The target is the GIY-YIG domain of uncharacterized protein 019R from Invertebrate iridescent virus 6.

Target sequence: KIGYIYAIENNLNDEVYIGSTLRTIEERFSEHKASARRRPTCTFHKFMSLHGIEHFKIIELKKIEVNSFFELQALEESYIRDYGSLNTI

Starting nanobody, numbered sequentially like the target: QVQLVESGGGLVQPGGSLRLSCAASGSIGYILTMGWYRQAPGEQRESVASMKRSGTTNYADSVKGRFTISRDNAKNTVALQMNSLKPEDTAVYYCHARIRYGRTSTDYWGQGTQVTVSS

Co-folded model of the target and the binder:
């Protein structure tokens, strides 16, 4: 399976959201944008909704072959710990 | 620790061009922003151009249309193409990087490279 670690940046500050997906990062970004438009319940989606979805961009950080979804999640957790500022406190 | 190494400065006639380059090395976290500042004698250091990993750019009004910043995220490099240079662009140019480690960010600076625009 091919998984991706990605970052979502914005043009207003230095905050970064880290995530992962087994789909394309563009498909995942569309889901984030839809959640921010429709029902922004988490910190990241509230931030997107408050500041305007158009101010955000997604970029690939890592493309990796994984044996399971859990392997991808473990890698994502390390990236969040090391770099994510919007993922949680 | 992170080191920023600049190159490409020098002496050029008005209207000429120079390209500055900068590479980051060392214990690199997430490079939020790479860019260029400049300082002329007796002046405060000012931002010239910056670029986020995603490609978002900012330019000083005085250089818009003449300078172009570019960044290679894989190589951790940033470059500044400076066209239509004026005597007013004469300064020491400093590479800058803002790098995130966990919840904190640290600013790193290069040694500076002299750009002189003169007949």
């Amino acid at each position: 399976k091919i998984g991706y670690i990605y970052a979502i940046e914005n043009n207003l500050n230095d905050e970064v959201y880290i995530g992962s997906t087994l789909r394309t990062i563009e498909e995942r970004f569309s889901e984030h944008k839809a959640s921010a438009r429709r029902r922004p319940t988490c910190t990241f989606h509230k931030f997107m909704s408050l500041h305007g979805i158009e101010h955000f961009k997604i970029i690939e950080l890592k493309k990796i072959e994984v044996n399971s979804f859990f392997e991808l999640q473990a890698l994502e957790e390390s990236y969040i710990r090391d770099y994510g500022s919007l993922n949680t406190i | 620790q992170v080191q920023l190494v600049e190159s490409g400065g020098g002496l050029v006639q008005p209207g000429g061009s120079l390209r500055l380059s900068c590479a980051a090395s060392g214990s690199i976290g997430y490079i939020l922003t790479m860019g260029w500042y400049r300082q002329a004698p007796g002046e405060q250091r000012e931002s010239v151009a910056s670029m986020k990993r995603s490609g978002t750019t900012n330019y000083a009004d005085s250089v818009k249309g003449r300078f172009t910043i570019s960044r290679d995220n894989a190589k951790n490099t940033v470059a500044l193409q400076m066209n239509s240079l004026k005597p007013e662009d004469t300064a020491v140019y400093y590479c800058h990087a803002r790098i995130r480690y966990g919840r904190t960010s640290t600013d790193y600076w290069g040694q500076g490279t002299q750009v002189t625009v003169s007949s």

All structures and binding effects here are computational predictions, not measurements.

## Variant 1

Leu32Asp + Arg98Phe ranks far worse than the starting nanobody. The binder's Leu32 rests against the target's Asp14 and its Arg98 forms a salt bridge with it, whereas the variant cannot be placed reliably. Adding a negative charge beside Asp14 while removing a positive one is a plausible cause.

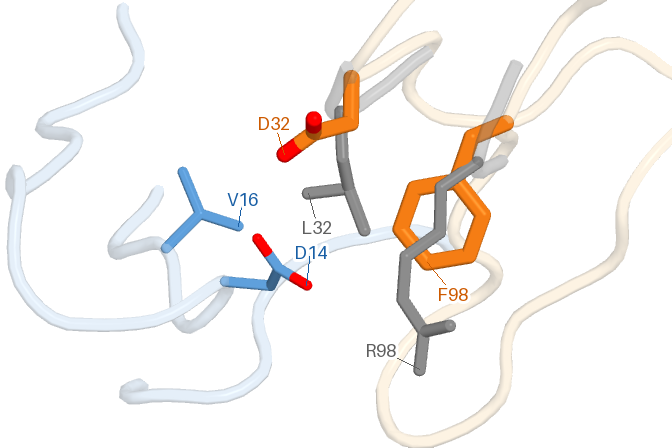
Leu32Asp + Arg98Phe near target Asp14 and Val16, with old side chains gray, new ones orange and target residues blue. Throughout, dashed lines are the polar contacts of just the one model drawn; the text counts only contacts that most of the models share.

## Variant 2

Predicted affinity falls sharply with Tyr30Arg + Ser54Arg. In the parent sequence, Tyr30 in CDR1 lies against target Ala7, Leu61 and Tyr83, and both it and Ser54 in CDR2 hydrogen-bond to target Glu9. The model finds no convincing pose for the arginines, although their charge complements Glu9.

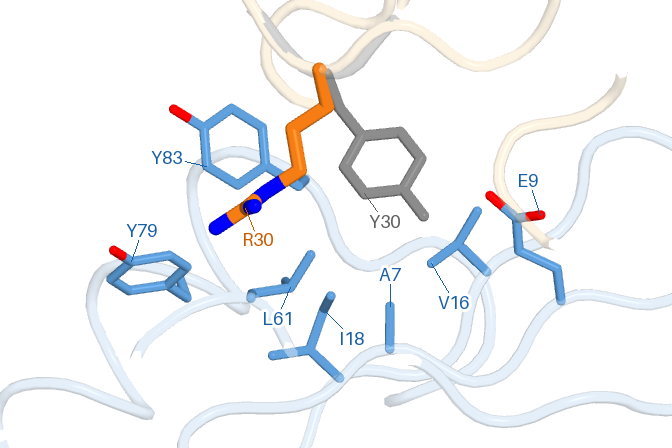
Tyr30Arg overlaid on the parent's pose, near target Ala7, Glu9, Leu61 and Tyr83.

## Variant 3

Tyr30Pro + Arg98His is predicted to be strongly deleterious, and its binding mode is uncertain. Proline lacks tyrosine's aromatic surface and hydroxyl, while histidine, mostly uncharged, is a poor replacement in the salt bridge to target Asp14. Either loss could be responsible.

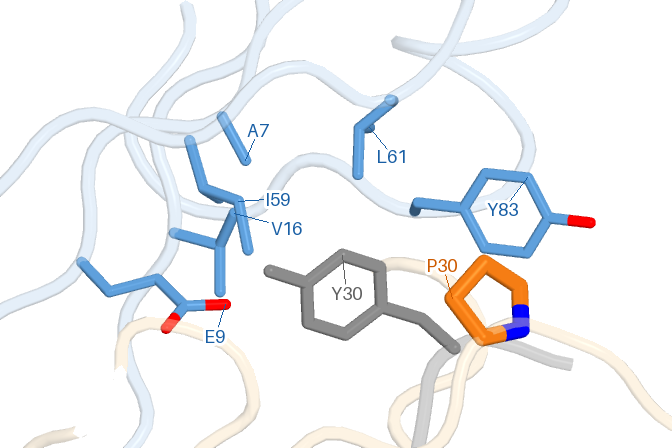
Tyr30Pro near target Ala7, Glu9, Leu61 and Tyr83.

## Variant 4

Leu32Tyr + Arg103Tyr ranks much worse, with no dependable pose. Arg103 in CDR3 has no consistent target contact to lose, so suspicion falls on the larger ring next to target Asp14, though the substitutions are not tested separately.

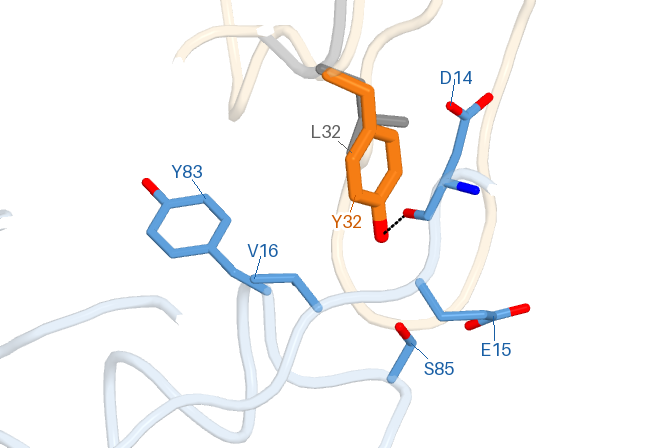
Leu32Tyr near target Asp14, Glu15 and Val16.

## Variant 5

With Tyr30Gly + Arg103Lys, predicted affinity drops steeply and the complex is again unresolved. The change at 103 is conservative, so the likelier cause is removal of the tyrosine that covers the target's hydrophobic patch and bonds to Glu9.

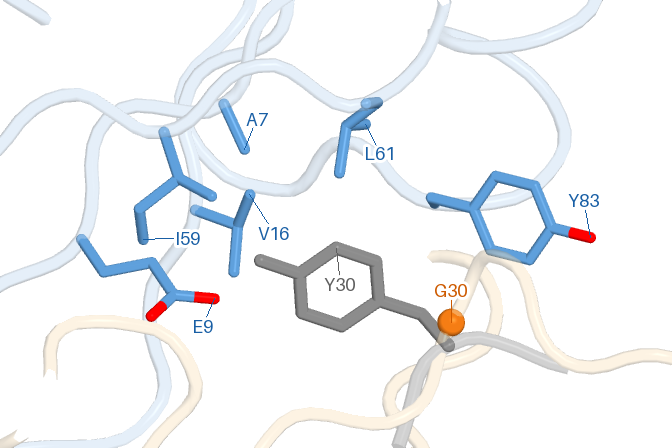
Tyr30Gly near target Ala7, Glu9, Leu61 and Tyr83.

## Variant 6

Ser54Asn + Tyr101Arg ranks worse. Asn54 keeps the backbone hydrogen bond to target Glu9 but loses serine's side-chain bond. Arg101, like the tyrosine, only grazes target Asp82, and the binder's Arg100 leaves target Tyr83. These losses may explain the decline, and the starting nanobody remains the parent sequence.

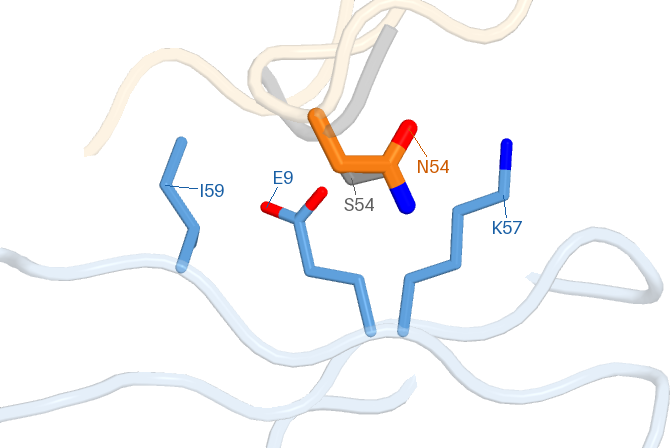
Ser54Asn near target Glu9, Lys57 and Ile59.

## Variant 7

Tyr101Trp + Gly102Thr is predicted to be beneficial and becomes the parent sequence. Trp101 lies against target Tyr83, which the tyrosine did not engage. Thr102 retains glycine's backbone bond to target Asp82 and adds hydrogen bonds to the backbone of Arg81, Asp82 and Tyr83. A hydroxyl plausibly suits this helix end, where carbonyls lack partners. The binder's Arg100 trades target Tyr83 for Asp14 and a salt bridge with Glu15.

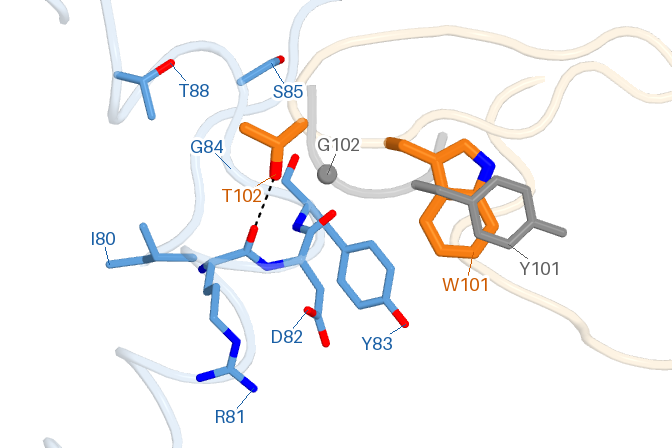
Tyr101Trp + Gly102Thr near target Arg81, Asp82 and Tyr83.

## Variant 8

Lys52Arg + Ser54Met lowers predicted affinity. Arg52 keeps lysine's bonds to the backbone of target Asn10 and Asn13 and adds a salt bridge with Glu9. Met54 spreads over target Glu9, Asn10, Asn11, Lys57 and Ile59 but gives up serine's hydrogen bonds to Glu9, while the binder's Arg100 loses its bond to the Asp14 backbone. In this setting the losses apparently outweigh the gains.

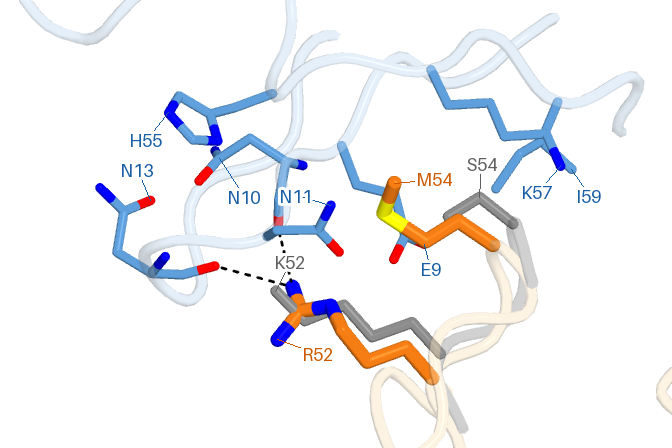
Lys52Arg + Ser54Met near target Glu9, Asn10, Asn13, Lys57 and Ile59.

## Variant 9

Leu32Phe + Lys52Arg ranks below the parent sequence. Phe32 keeps leucine's contacts with target Glu9 and Asp14 and reaches Val16, but Arg52 holds the backbone of Asn10 without that of Asn13. Several contacts appear elsewhere, so the contacts give no clear explanation.

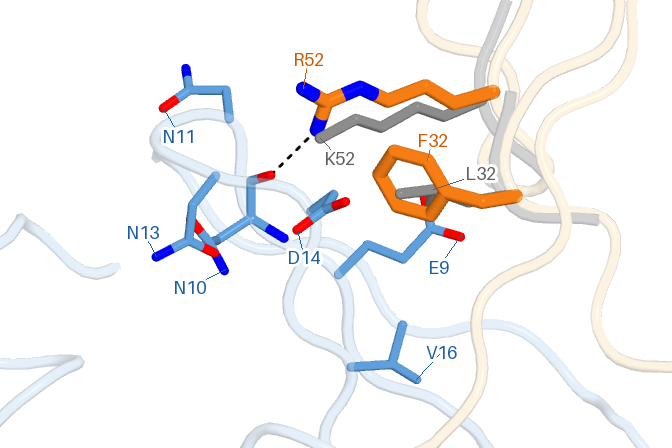
Leu32Phe + Lys52Arg near target Glu9, Asn10, Asn13, Asp14 and Val16.

## Variant 10

Predicted affinity rises with Thr56Trp + Arg100His, and both are carried forward. Thr56 hardly reaches the target, whereas Trp56 covers its Glu9 to Asn11 and His55 to Lys57. His100 keeps the bond to the target's Asp14 backbone but loses the Glu15 salt bridge, and the binder's Thr102 loses its side-chain bonds. The broad indole surface may more than compensate, though neither substitution is isolated.

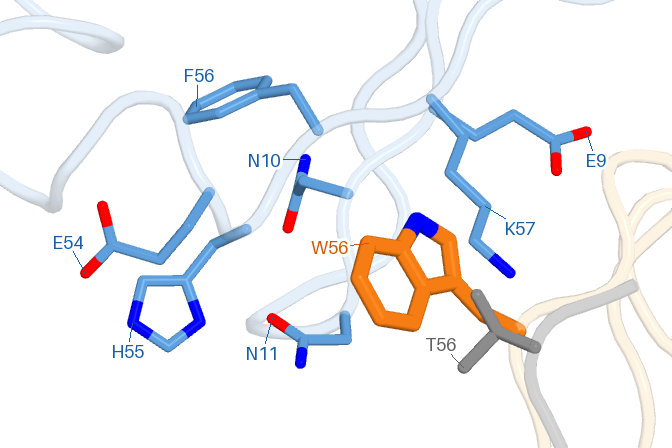
Thr56Trp near target Glu9, Asn10, Asn11, His55, Phe56 and Lys57.

## Variant 11

Lys52Arg + His100Arg is predicted to be deleterious. Arg52 merely reproduces lysine's bonds to target Asn10 and Asn13 and its current salt bridge with Asp14. Arg100 exchanges the Asp14 backbone bond for a salt bridge with Glu15, and CDR2 loses some contact with Glu9 and Ile59. Charge pairing with Glu15 seems insufficient compensation.

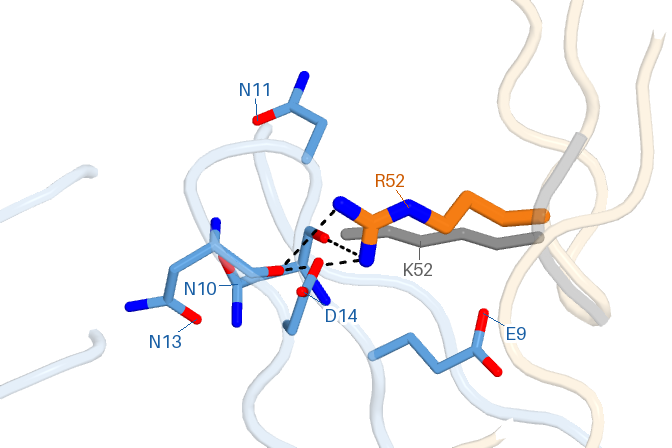
Lys52Arg near target Glu9, Asn10, Asn13 and Asp14.

## Variant 12

Leu32Phe + Ser54Asp ranks far worse and yields no trustworthy complex. Both original residues touch target Glu9, with Ser54 hydrogen-bonding to it. An aspartate there would probably repel the glutamate, and the bulkier Phe32 may contribute.

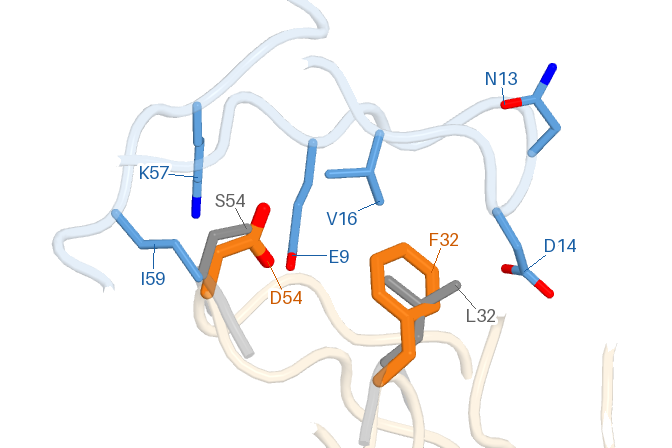
Leu32Phe + Ser54Asp near target Glu9, Asp14, Lys57 and Ile59.

## Variant 13

Lys52Arg + Ser54Met, now alongside Trp56 and His100, ranks better and becomes the parent sequence. Arg52 moves the salt bridge from target Asp14 to Glu9 and keeps the Asn10 and Asn13 bonds. Met54 gives up serine's bonds to Glu9 but lies along the target strand from Lys57 to Ile59, with a backbone hydrogen bond to Lys57. His100 gains bonds to target Ser85 and the Tyr83 backbone.

The same pair lowered predicted affinity in variant 8, so its value depends on the substitutions at 56 and 100, perhaps because they let Met54 settle along the strand.

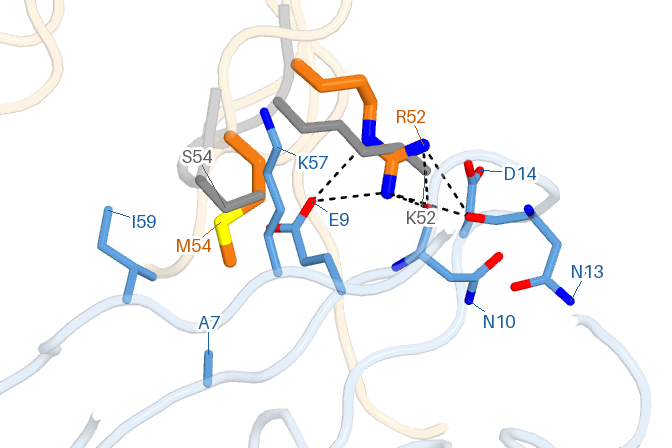
Lys52Arg + Ser54Met near target Glu9, Asn10, Asn13, Lys57 and Ile59.

## Variant 14

Leu32Phe + His100Arg causes a large fall in predicted affinity. Phe32 again adds contact with target Val16. His100 links target Asp14, Val16, Tyr83 and Ser85, but Arg100 engages only Asp14, albeit with a salt bridge. The compact ring seems better at joining these neighboring surfaces.

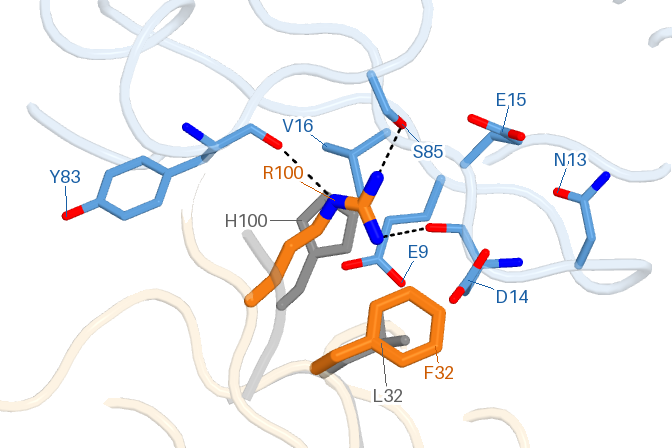
Leu32Phe + His100Arg near target Asp14, Val16, Tyr83 and Ser85.

## Variant 15

Arg53Ala + His100Arg is predicted to be highly deleterious. Arg53 leans on target Ile59, which alanine scarcely reaches. Arg100 touches Asp14 and pairs with Glu15 but drops histidine's hydrogen bonds, and the binder's Thr102 loses its hold on target Ile80 and Gly84. Both CDR2 and CDR3 appear to loosen.

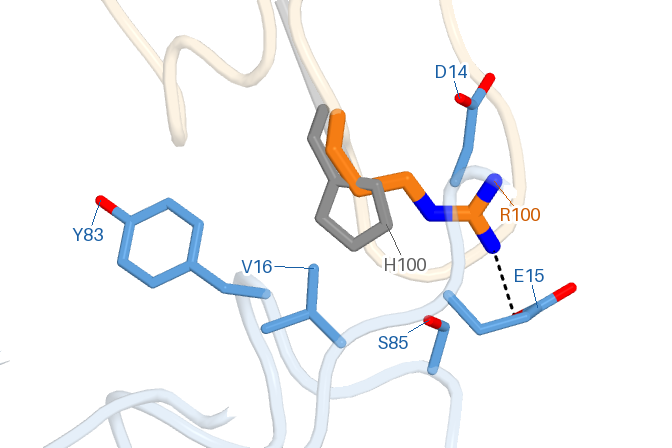
His100Arg near target Asp14, Glu15, Tyr83 and Ser85.

## Variant 16

Leu32Phe + Arg53Ala also ranks much worse. Ala53 gives up most of the contact with target Ile59. Phe32 reaches Val16, but the binder's Arg98 and His100 lose their salt bridge and hydrogen bond to Asp14. The ring may crowd this site, which would fit the poor ranking of every variant containing it.

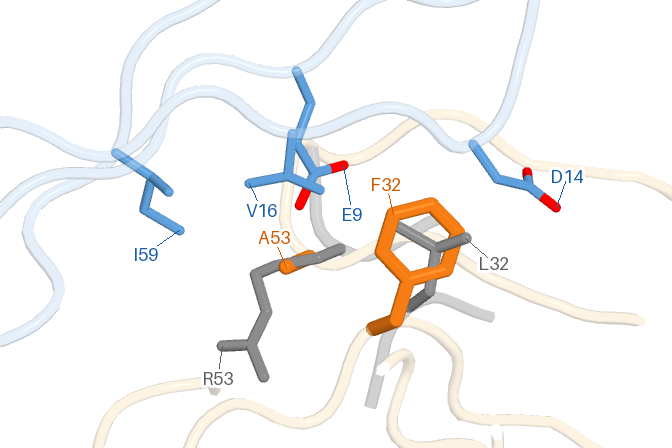
Leu32Phe + Arg53Ala near target Glu9, Asp14, Val16 and Ile59.

## Variant 17

Predicted affinity falls steeply for Gly29His + Arg52Lys. Position 29 in CDR1 only brushes target Tyr83 with either residue. Lys52 keeps the Asn10 and Asn13 bonds but pairs with Asp14 instead of Glu9. The binder's Thr102 loses hydrogen bonds to target Ile80, Arg81 and Asp82, while Arg103 moves in. The contacts do not show which substitution drives the decline.

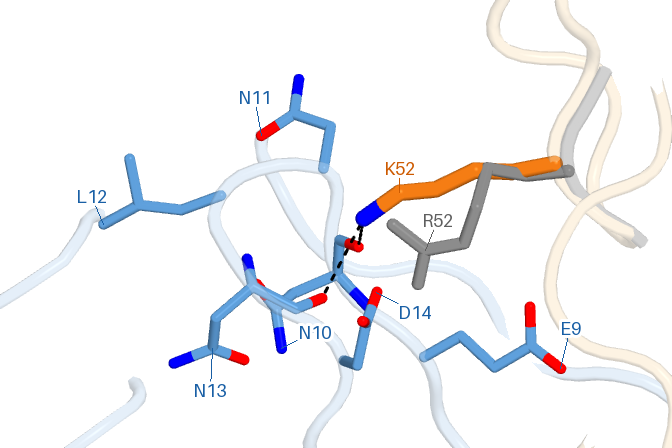
Arg52Lys near target Glu9, Asn10, Asn13 and Asp14.

## Variant 18

Leu32Val + Arg53Gly ranks far below the parent sequence. Val32 keeps target Asp14 but no longer reaches Glu9, and Gly53 loses Ile59. The binder's Arg52 and Met54 also let go of Glu9, suggesting that these smaller residues weaken the arrangement around it.

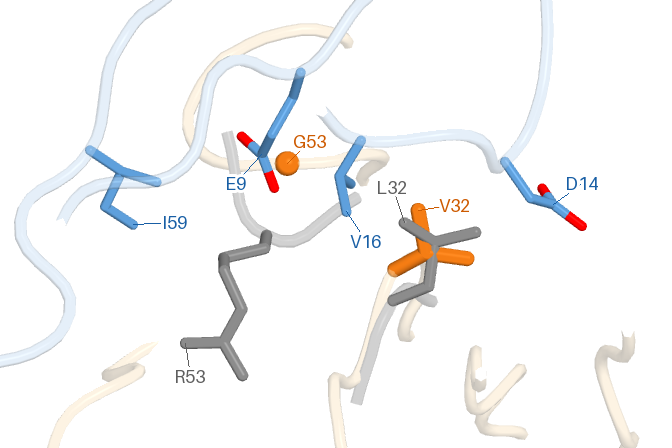
Leu32Val + Arg53Gly near target Glu9, Asp14 and Ile59.

## What the predictions favor

Variant 13 is the best design overall, ranking far better than the start with a confidently predicted interface. It carries Lys52Arg + Ser54Met + Thr56Trp + Arg100His + Tyr101Trp + Gly102Thr.

Final sequence: QVQLVESGGGLVQPGGSLRLSCAASGSIGYILTMGWYRQAPGEQRESVASMRRMGWTNYADSVKGRFTISRDNAKNTVALQMNSLKPEDTAVYYCHARIHWTRTSTDYWGQGTQVTVSS

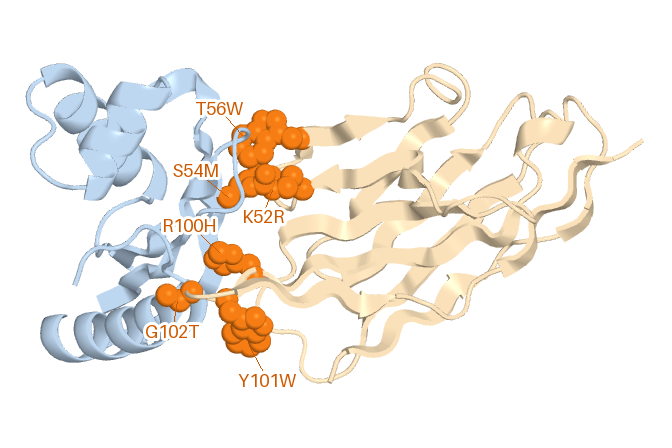
The final complex, with the target pale blue, the binder pale orange and side chains that differ from the start as orange spheres.

The predictions favor a binder that surrounds target Glu9 and Asp14. Tyr30 supplies a hydroxyl for Glu9 and a ring for the Ala7, Leu61 and Tyr83 patch. Medium-sized Leu32 touches both acids, and Arg98 pairs with Asp14. In CDR2, the favored side chains are long or broad: Arg53 against target Ile59, Trp56 over Asn10, Asn11 and Lys57, and, once Trp56 and His100 are present, Arg52 paired with Glu9 and Met54 along the strand.

In CDR3, they favor a compact polar ring at 100 linking target Asp14 to Tyr83 and Ser85, a large aromatic at 101 against Tyr83, and a small hydroxyl side chain at 102 for the backbone at the helix end.

They argue against acidic residues facing Glu9 or Asp14, replacing Tyr30 or Arg98, enlarging or shrinking Leu32, shortening Arg53 and returning arginine to 100. Because every variant changes two residues, these preferences for individual positions remain inferences.